Tyr10 of the target stands midway along an exposed helix, an aromatic ring with a polar hydroxyl among leucines, and a binder lying across that helix has to settle against it. The helix runs from Phe3 to Lys22. Its greasy face is built from Leu7, Leu11, Ile15 and Leu18, with Asp12 as a single acid among the contacts. Around it lie Pro85 to His88, the strand residues Val95 and Asn146, the basic Arg97, and a loop carrying Phe230 and Pro231. The protein is a bacterial MOSC domain-containing protein. Every structure and every outcome described here was computed; nothing was measured in an assay.

The target sequence is: MLFYDDLHQYLDDQIAKLQTLKSADMPNEGVILEVLGPANDQNIESNPGGHSVTQRVDELRIDHQGILGDRHRGLTRSSRSREYPLYHRTHSQIVNRRQLMVVSEDECTALTKALGVKITPELLGANLVIRSTGETPFYLSDLPVNSYFVISGAGASEPAVPPLATLVHYVQQKGCSLTGSAVAKTHSDPELVRRFVEVSENRRGILCSVEHPVEEAVALRAGQHVFFRFPMGSCY

The binder was a 69-residue minibinder that met the target mainly through two helices, the first ending near residue 21 and the second beginning near residue 26. The starting sequence was: MKAKDRFADSIISIIKVFLKEANPEILRMAFRILIPEKKEKIKELAKEYGMSEEEIDKLFRRIEEAINS

Backbone model:
Amino acid sequence: MLFYDDLHQYLDDQIAKLQTLKSADMPNEGVILEVLGPANDQNIESNPGGHSVTQRVDELRIDHQGILGDRHRGLTRSSRSREYPLYHRTHSQIVNRRQLMVVSEDECTALTKALGVKITPELLGANLVIRSTGETPFYLSDLPVNSYFVISGAGASEPAVPPLATLVHYVQQKGCSLTGSAVAKTHSDPELVRRFVEVSENRRGILCSVEHPVEEAVALRAGQHVFFRFPMGSCY
Amino acid sequence: MKAKDRFADSIISIIKVFLKEANPEILRMAFRILIPEKKEKIKELAKEYGMSEEEIDKLFRRIEEAINS
């Protein structure tokens, strides 16, 4: 039942995103505004699906397994109970499509306005914050799966060949009660747990995996330029 | 690449991403039920992207191939 309904909703959501993308108003470039790593290990959940707050750092080193030193690192991860209908059982080893959490500045602004309290990338557990170069708000949650980000050097006017890094979006980050609890505790308002889950549905950012680099880690830093690309099914 | 071709490729990617991530036999069974239910929506959107009836028929053959791959 839930598995079938979840897949039904997934297809409807992706079709709607493709309908929206036809408008051609979507920005295709941005810049890394901030990079963030694990904050105080005392807040890190032992469950890979648990919420962990982040803190601003000078650089994130990444390779094909994700962020060096991060608990979400790996080519594979254990499946969770929510994913059981898709995988024969909980804790099956599956492809890790949740290596990095990426949010836009505009998503943080939208959440702050909707909740009436400051919602920071740190509180959301983000690893990268993107500012688009366009004038309209840019919500990463509006991107369909297989959208990808070509990261190039600061000031780049076109995608680097080869890129500094390539990140692929596979999973939309959803509002969850664990993140809502962190928000509620930070702002001393228990009603924020439920309100966060409600308002963050399509404003919570996205999860990515690193497709490039494969071998030697590279450093991601604020100021690096990002080019967004619409999926090319034949190339994937 | 034309917008209609990117649209077609995106539909195929949406299906293939799921088949790569999870138990493909269970997902194939589910997609064989769900894709026909979405067929009208997909056709309408394909027409908005400028696809002909022949191109739409080809897209659905590609979808079938992707489900069974």

The first design carried three substitutions, Phe7His and Ile14Val in helix 1 and Glu48Asp in helix 2. It was a far poorer predicted binder than the start, which remained the current lead. In the start, the binder's Phe7 lay on target Leu18, Ile14 nestled among Tyr10, Gln14 and Leu18, and Glu48 only grazed Gln19 and Lys22. The variant's placement was too uncertain to read new contacts. Trading greasy surface for a more polar ring at 7 and a smaller side chain at 14 may have cost packing, but the three effects cannot be separated.

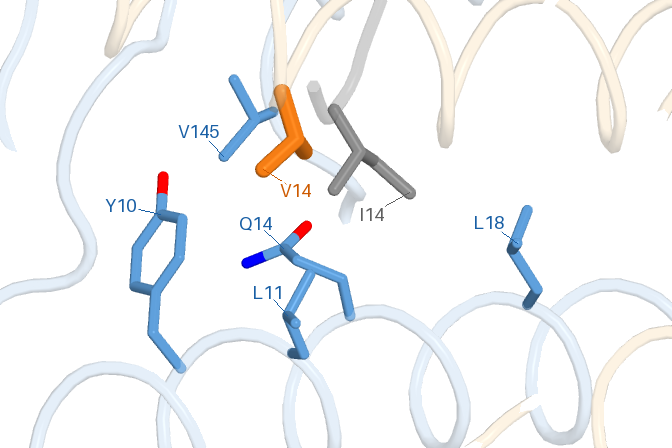
Ile14Val on the binder, old side chain gray and new one orange, with target residues Tyr10, Leu11, Gln14, Leu18 and Val145 in blue. Throughout, dashed lines are the polar contacts of just the one model drawn; a bond that most other predictions lack is treated as absent in the text.

Next came Phe18Val near the end of helix 1, with Lys41Asn and Glu48Tyr in helix 2. Computed binding went down steeply, and the start was kept. Phe18 had covered target Leu7, Tyr10 and Leu86, while Lys41 had paired with the acid Asp12. Asparagine has no charge to offer Asp12, which may have contributed, yet the model gave no dependable new interface and the blame stays shared.

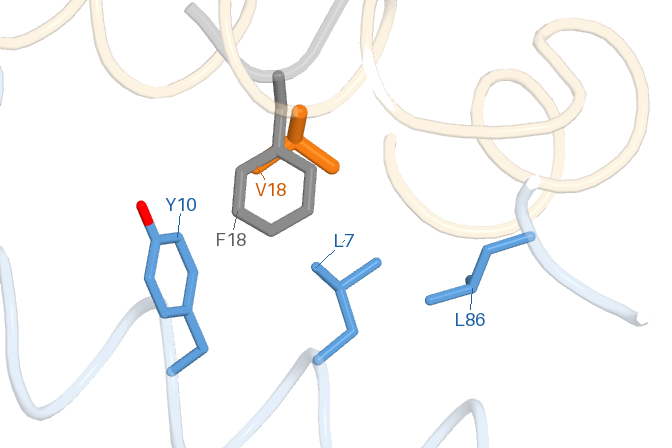
Phe18Val on the binder, gray to orange, beside target residues Leu7, Tyr10 and Leu86 in blue.

Two helix 2 substitutions followed, Glu37Gln and Tyr49Asp. The predicted effect was negative, plainly so, and the lead did not change. Glu37 had hydrogen-bonded to target Tyr4. Tyr49, further along the helix, had reached the backbone of Leu18 and Lys22 and rested on Lys22. Aspartate is much smaller than tyrosine and has no ring, a plausible source of loss, but with no reliable pose the pair cannot be split.

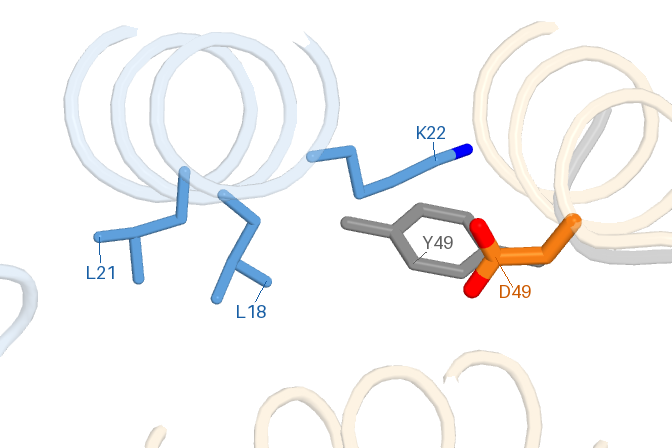
Tyr49Asp on the binder, gray to orange, with target residues Leu18, Leu21 and Lys22 in blue.

The next design joined Lys16Gln in helix 1 to Ile26Leu at the start of helix 2. It was expected to be a stronger binder than the start, so both substitutions were carried forward as the current lead. Residue 16 had no steady contact with the target before or after. Residue 26 sat against target Phe3 in both versions, isoleucine and leucine being similar in size and greasiness. Elsewhere, Arg6 gained contact with Pro231 and Tyr49 lost its hydrogen bond to the Lys22 backbone. These changes don't clearly explain the gain.

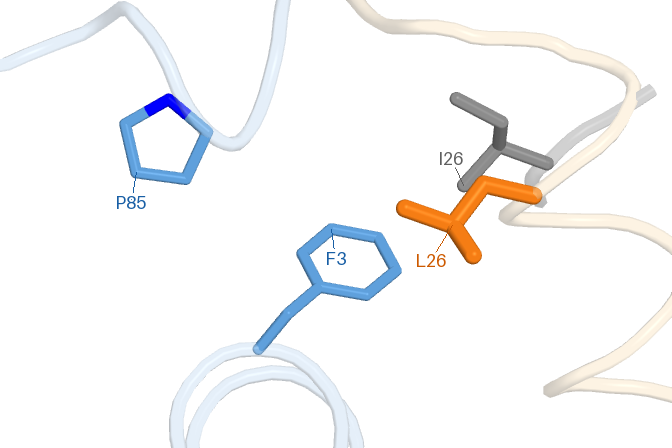
Ile26Leu on the binder, gray to orange, with target residues Phe3 and Pro85 in blue.

Ile14Lys in helix 1 was then combined with Ile42Thr and Tyr49Leu in helix 2. Against the current lead, this design was a far poorer predicted binder and was dropped. Ile14 had been in contact with target Tyr10, Gln14 and Val145, Ile42 with Ile15, and Tyr49 with the Leu18 backbone and Met232. A charged lysine is a poor match for a largely greasy pocket, and leucine cannot make tyrosine's side-chain hydrogen bond; either could have contributed. The new contacts could not be trusted, and no single substitution can be held responsible.

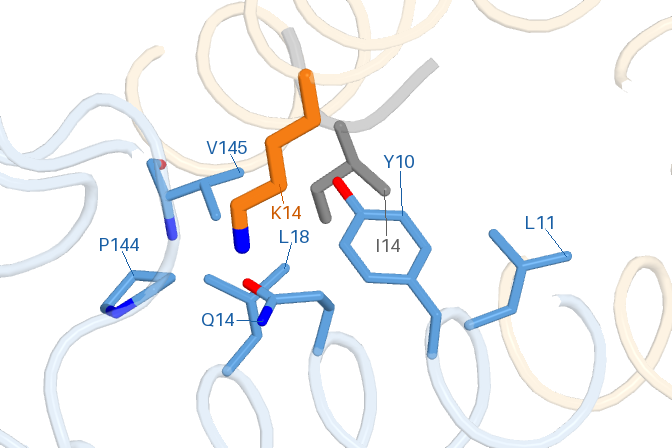
Ile14Lys on the binder, gray to orange, laid onto the earlier design's pose, with target residues Tyr10, Leu11, Gln14, Leu18, Pro144 and Val145 in blue.

Phe18Pro, near the end of helix 1, was tried alone. Computed binding went up, and the proline was carried forward. The old ring had touched target Leu7, Tyr10 and Leu86; the proline kept only Tyr10. The binder's Asn23 picked up His88, while Ser10, Ile14 and Glu21 each gave up a contact. On balance, contacts were lost, so they do not account for the improvement. They suggest only that the large ring was not essential here.

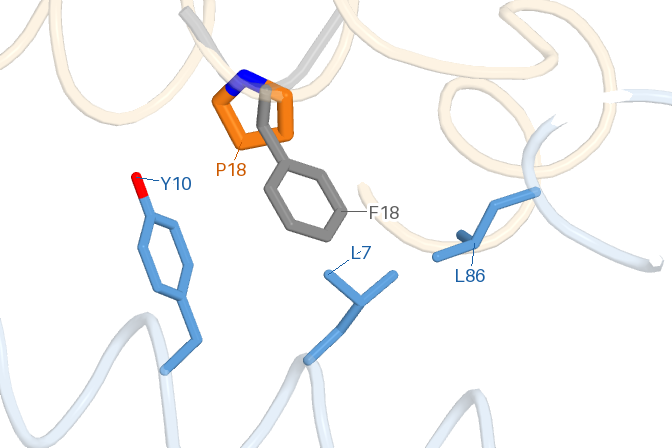
Phe18Pro on the binder, gray to orange, with target residues Leu7, Tyr10 and Leu86 in blue.

Tyr49Phe, in helix 2, removed one hydroxyl. This made a poorer predicted binder, and the current lead kept its tyrosine. Tyr49 had hydrogen-bonded to the backbone of target Leu18 and packed on Lys22. Phe49 still covered Lys22 and added Leu21, but the hydrogen bond was gone. Its loss is the likeliest reason, although several contacts elsewhere also shifted.

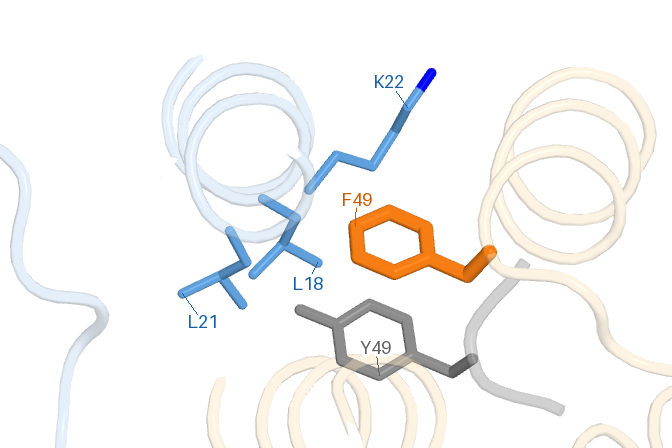
Tyr49Phe on the binder, gray to orange, with target residues Leu18, Leu21 and Lys22 in blue.

In helix 1, Phe7Tyr made the opposite exchange, adding a hydroxyl. The predicted effect was close to nil, and the lead stood. Both rings lay on target Leu18, and the new hydroxyl found no recorded partner. That similarity fits the flat result, with only Asn23's contact with His88 lost elsewhere.

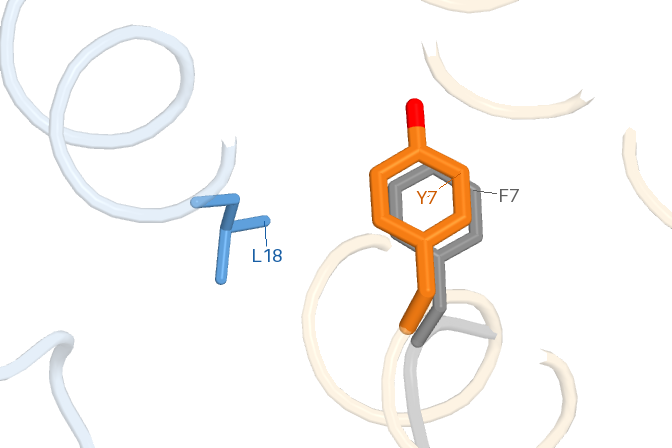
Phe7Tyr on the binder, gray to orange, with target residue Leu18 in blue.

Tyr49Ala cut the helix 2 side chain back to a methyl group. The design was expected to be a weaker binder and was not kept. Alanine made no steady contact with the target, losing both the hydrogen bond to the Leu18 backbone and the packing on Lys22. The binder's Glu48 formed a new salt bridge with Lys22, which evidently did not make up the difference. Too little side chain at 49 is the simplest inference.

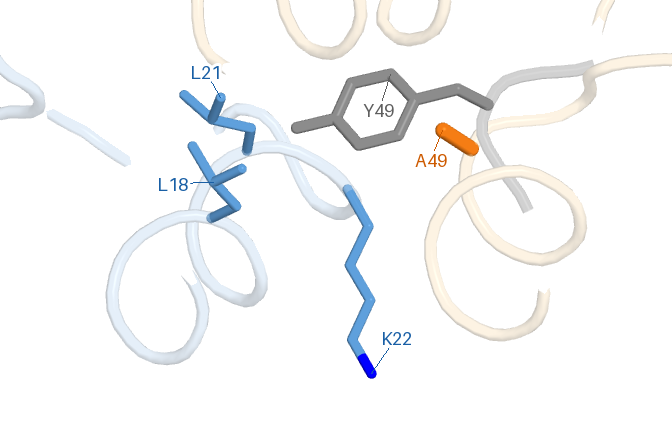
Tyr49Ala on the binder, gray to orange, with target residues Leu18, Leu21 and Lys22 in blue.

Three helix 2 substitutions were made together next: Leu34His, Glu37Trp and Tyr49Asp. Computed binding went down sharply, leaving the current lead in place. Leu34 had filled a space between target Tyr4, Leu7, His8 and Leu11; His34 gained a hydrogen bond to the Tyr4 backbone but lost Leu11. Trp37 found no steady contact. Asp49 formed a salt bridge with Lys22 in place of the tyrosine's contacts. A polar ring among leucines may have hurt, but the penalty belongs to the group.

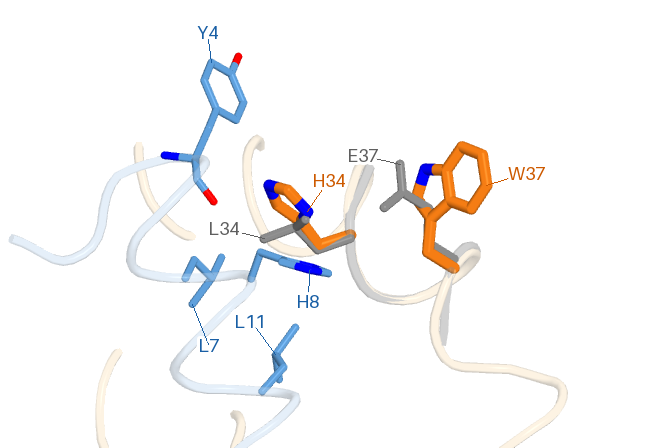
Leu34His and Glu37Trp on the binder, gray to orange, with target residues Tyr4, Leu7, His8 and Leu11 in blue.

Glu21Ile, at the end of helix 1, was a single substitution. It gave a poorer predicted binder, so the glutamate stayed. Glu21 had formed a salt bridge with target Arg97; Ile21 leaned on Tyr87 instead. An uncharged side chain cannot answer the arginine's positive charge, which probably explains the loss, even though Asp9 gained contacts with Met232 and Gly233.

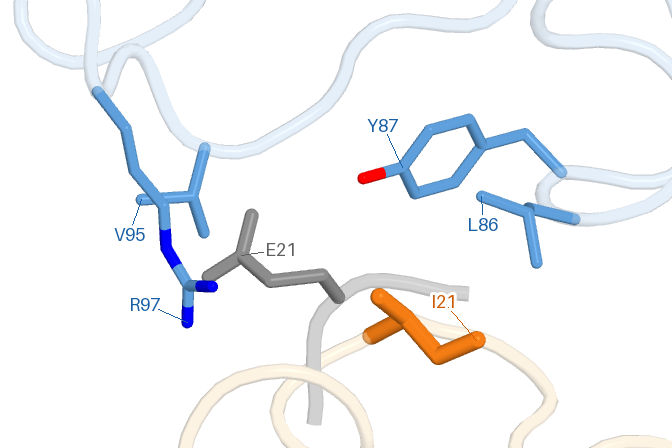
Glu21Ile on the binder, gray to orange, with target residues Leu86, Tyr87, Val95 and Arg97 in blue.

Tyr49Trp put a larger aromatic at the same helix 2 position. The design was a better predicted binder, and tryptophan entered the current lead. It kept the hydrogen bond to the Leu18 backbone and the packing on Lys22, and it also reached Leu21 and Phe230. Greater aromatic surface with the polar contact retained is a reasonable explanation, and one consistent with the weaker phenylalanine and alanine versions.

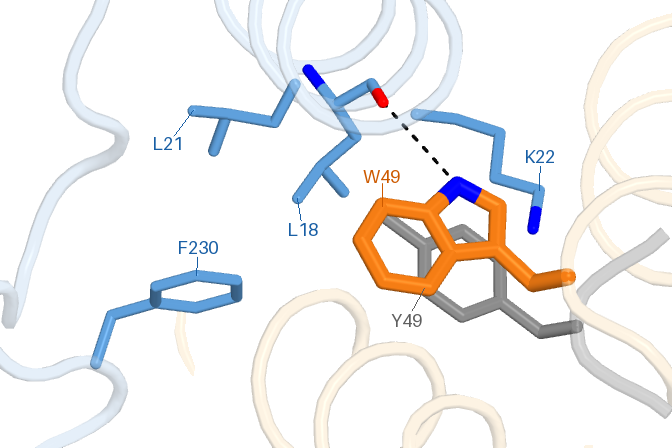
Tyr49Trp on the binder, gray to orange, with target residues Leu18, Leu21, Lys22 and Phe230 in blue.

Arg6Lys, early in helix 1, exchanged one positive charge for another. Predicted binding was essentially unchanged, and the arginine was retained. Both side chains lay against target Phe230 and Pro231. Similar charge and unchanged contacts fit the lack of effect.

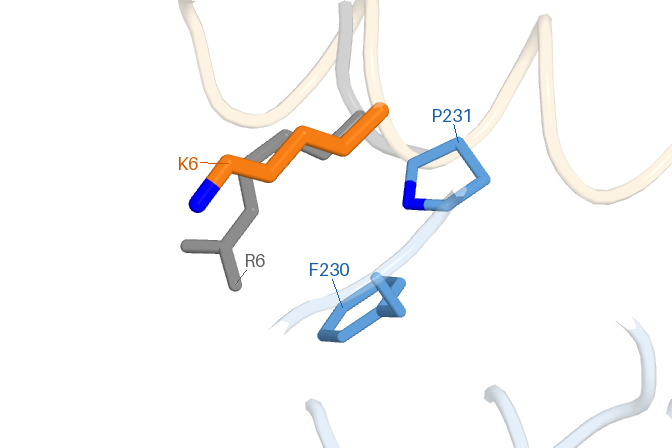
Arg6Lys on the binder, gray to orange, with target residues Phe230 and Pro231 in blue.

Another design combined Ser10Ala and Val17Ser in helix 1 with Ala22Val in the loop that follows. The predicted effect was negative, and none of the three was kept. Ala10 held on to target Leu18 and added Pro231. Ser17 exchanged packing on Tyr170 for hydrogen bonds to Arg97, and Val22 moved from Leu86 to Ile94. Meanwhile Asn23 lost its backbone pairing with Leu86, and Trp49 lost its hydrogen bond to Leu18. Those losses may have outweighed the gains, but which substitution caused them is unknown.

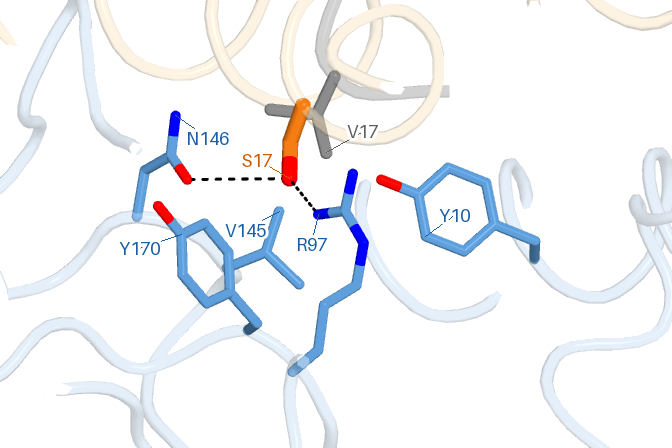
Val17Ser on the binder, gray to orange, with target residues Tyr10, Arg97, Val145, Asn146 and Tyr170 in blue.

Arg6Gln and Phe7Tyr in helix 1 were then joined by Leu27Val in helix 2. Computed binding went up, and all three were carried forward. Gln6 stayed on target Phe230 and gained a hydrogen bond to its backbone, while Tyr7 remained on Leu18. Val27 kept Leu7 but gave up Phe3. The new hydrogen bond may have helped. Phe7Tyr had made little difference alone in an earlier lead, but the share of each substitution remains open.

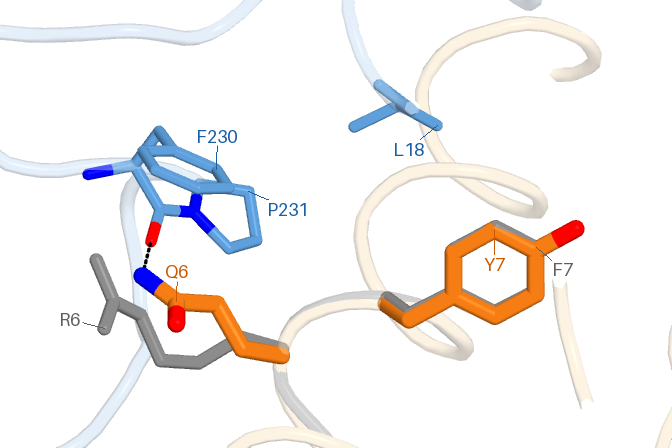
Arg6Gln and Phe7Tyr on the binder, gray to orange, with target residues Leu18, Phe230 and Pro231 in blue.

Asp9Phe in helix 1 was paired with Phe31His in helix 2. This was expected to be a much weaker binder, and the current lead was unchanged. Phe9 touched target Pro231, as Asp9 had, and His31 still touched Leu7 and Leu11. Elsewhere, Glu21 lost packing on Arg97, Asn23 its hydrogen bond to His88, and Val27 its contact with Leu7. A more polar ring between two leucines may have been unfavorable, but the effects of the pair were not separated.

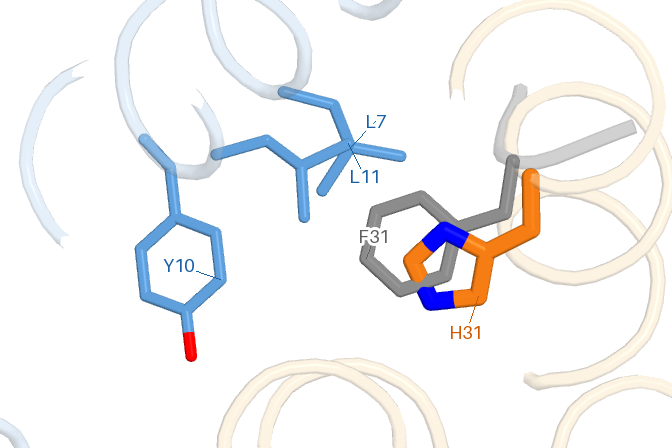
Phe31His on the binder, gray to orange, with target residues Leu7, Tyr10 and Leu11 in blue.

Glu48Asp, in helix 2, returned as a single substitution. Its predicted effect was negligible, and glutamate stayed. Residue 48 hydrogen-bonded to target Lys22 through its own backbone in both versions, so a shorter acid would be expected to matter little.

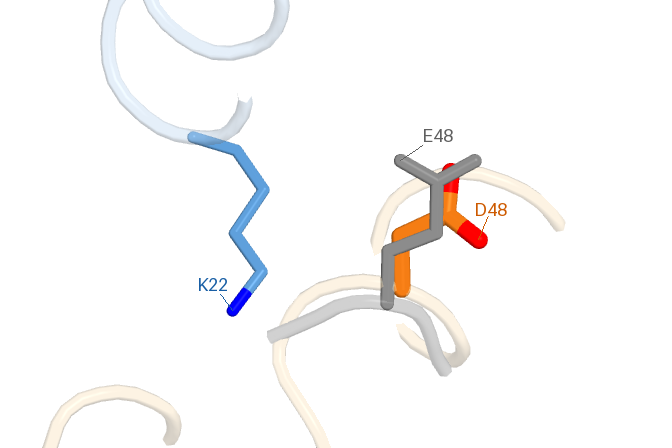
Glu48Asp on the binder, gray to orange, with target residue Lys22 in blue.

That was the last design. The overall best was therefore the lead carrying Arg6Gln, Phe7Tyr, Lys16Gln, Phe18Pro, Ile26Leu, Leu27Val and Tyr49Trp, predicted to bind far more strongly than the start. Its sequence is: MKAKDQYADSIISIIQVPLKEANPELVRMAFRILIPEKKEKIKELAKEWGMSEEEIDKLFRRIEEAINS

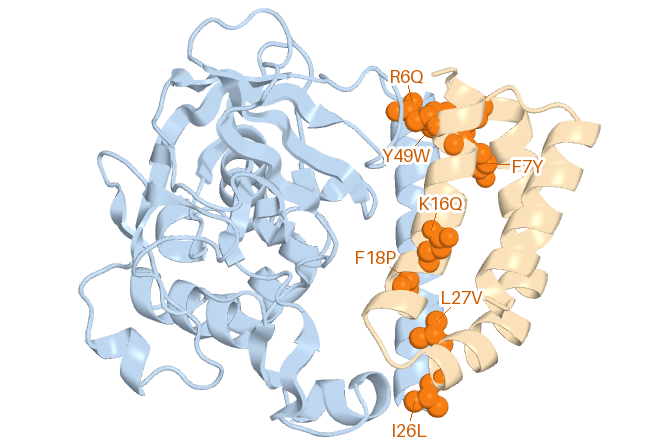
The whole final complex, target pale blue and binder pale orange, with the side chains that differ from the start shown as orange spheres.

What this target wants, according to the predictions, is a greasy surface along its helix with polar contacts at the edges. The clearest lesson is at binder position 49. A large aromatic that can also hydrogen-bond to the Leu18 backbone is favored: tryptophan outdid tyrosine, while phenylalanine and alanine each fell short. Aspartate and leucine appeared there only in losing combinations. At 21, an acid facing Arg97 is favored over isoleucine.

Positions 14, 31 and 34 carry greasy contacts with the target helix, and the predictions favor keeping isoleucine, phenylalanine and leucine there. The evidence against valine or lysine at 14, and histidine at 31 or 34, is suggestive only, because each came with other changes. Position 7 accepts phenylalanine or tyrosine against Leu18; histidine was tried only in a group. Leucine at 26 and valine at 27 belong to improved designs, but their separate worth is unknown.

Position 6 tolerates arginine or lysine, and glutamine there was part of a gain. Proline is favored over phenylalanine at 18, for reasons the contacts do not reveal. At 48, aspartate and glutamate are nearly interchangeable. Lys38 pairs with Asp12 and Ser13 with Asn146 in the final model; neither was varied, so keeping them is sensible rather than proven. The main things to avoid are giving up the polar contact at 49 or the charge at 21. Polar replacements within the greasy center also look risky, though that warning rests on combined changes.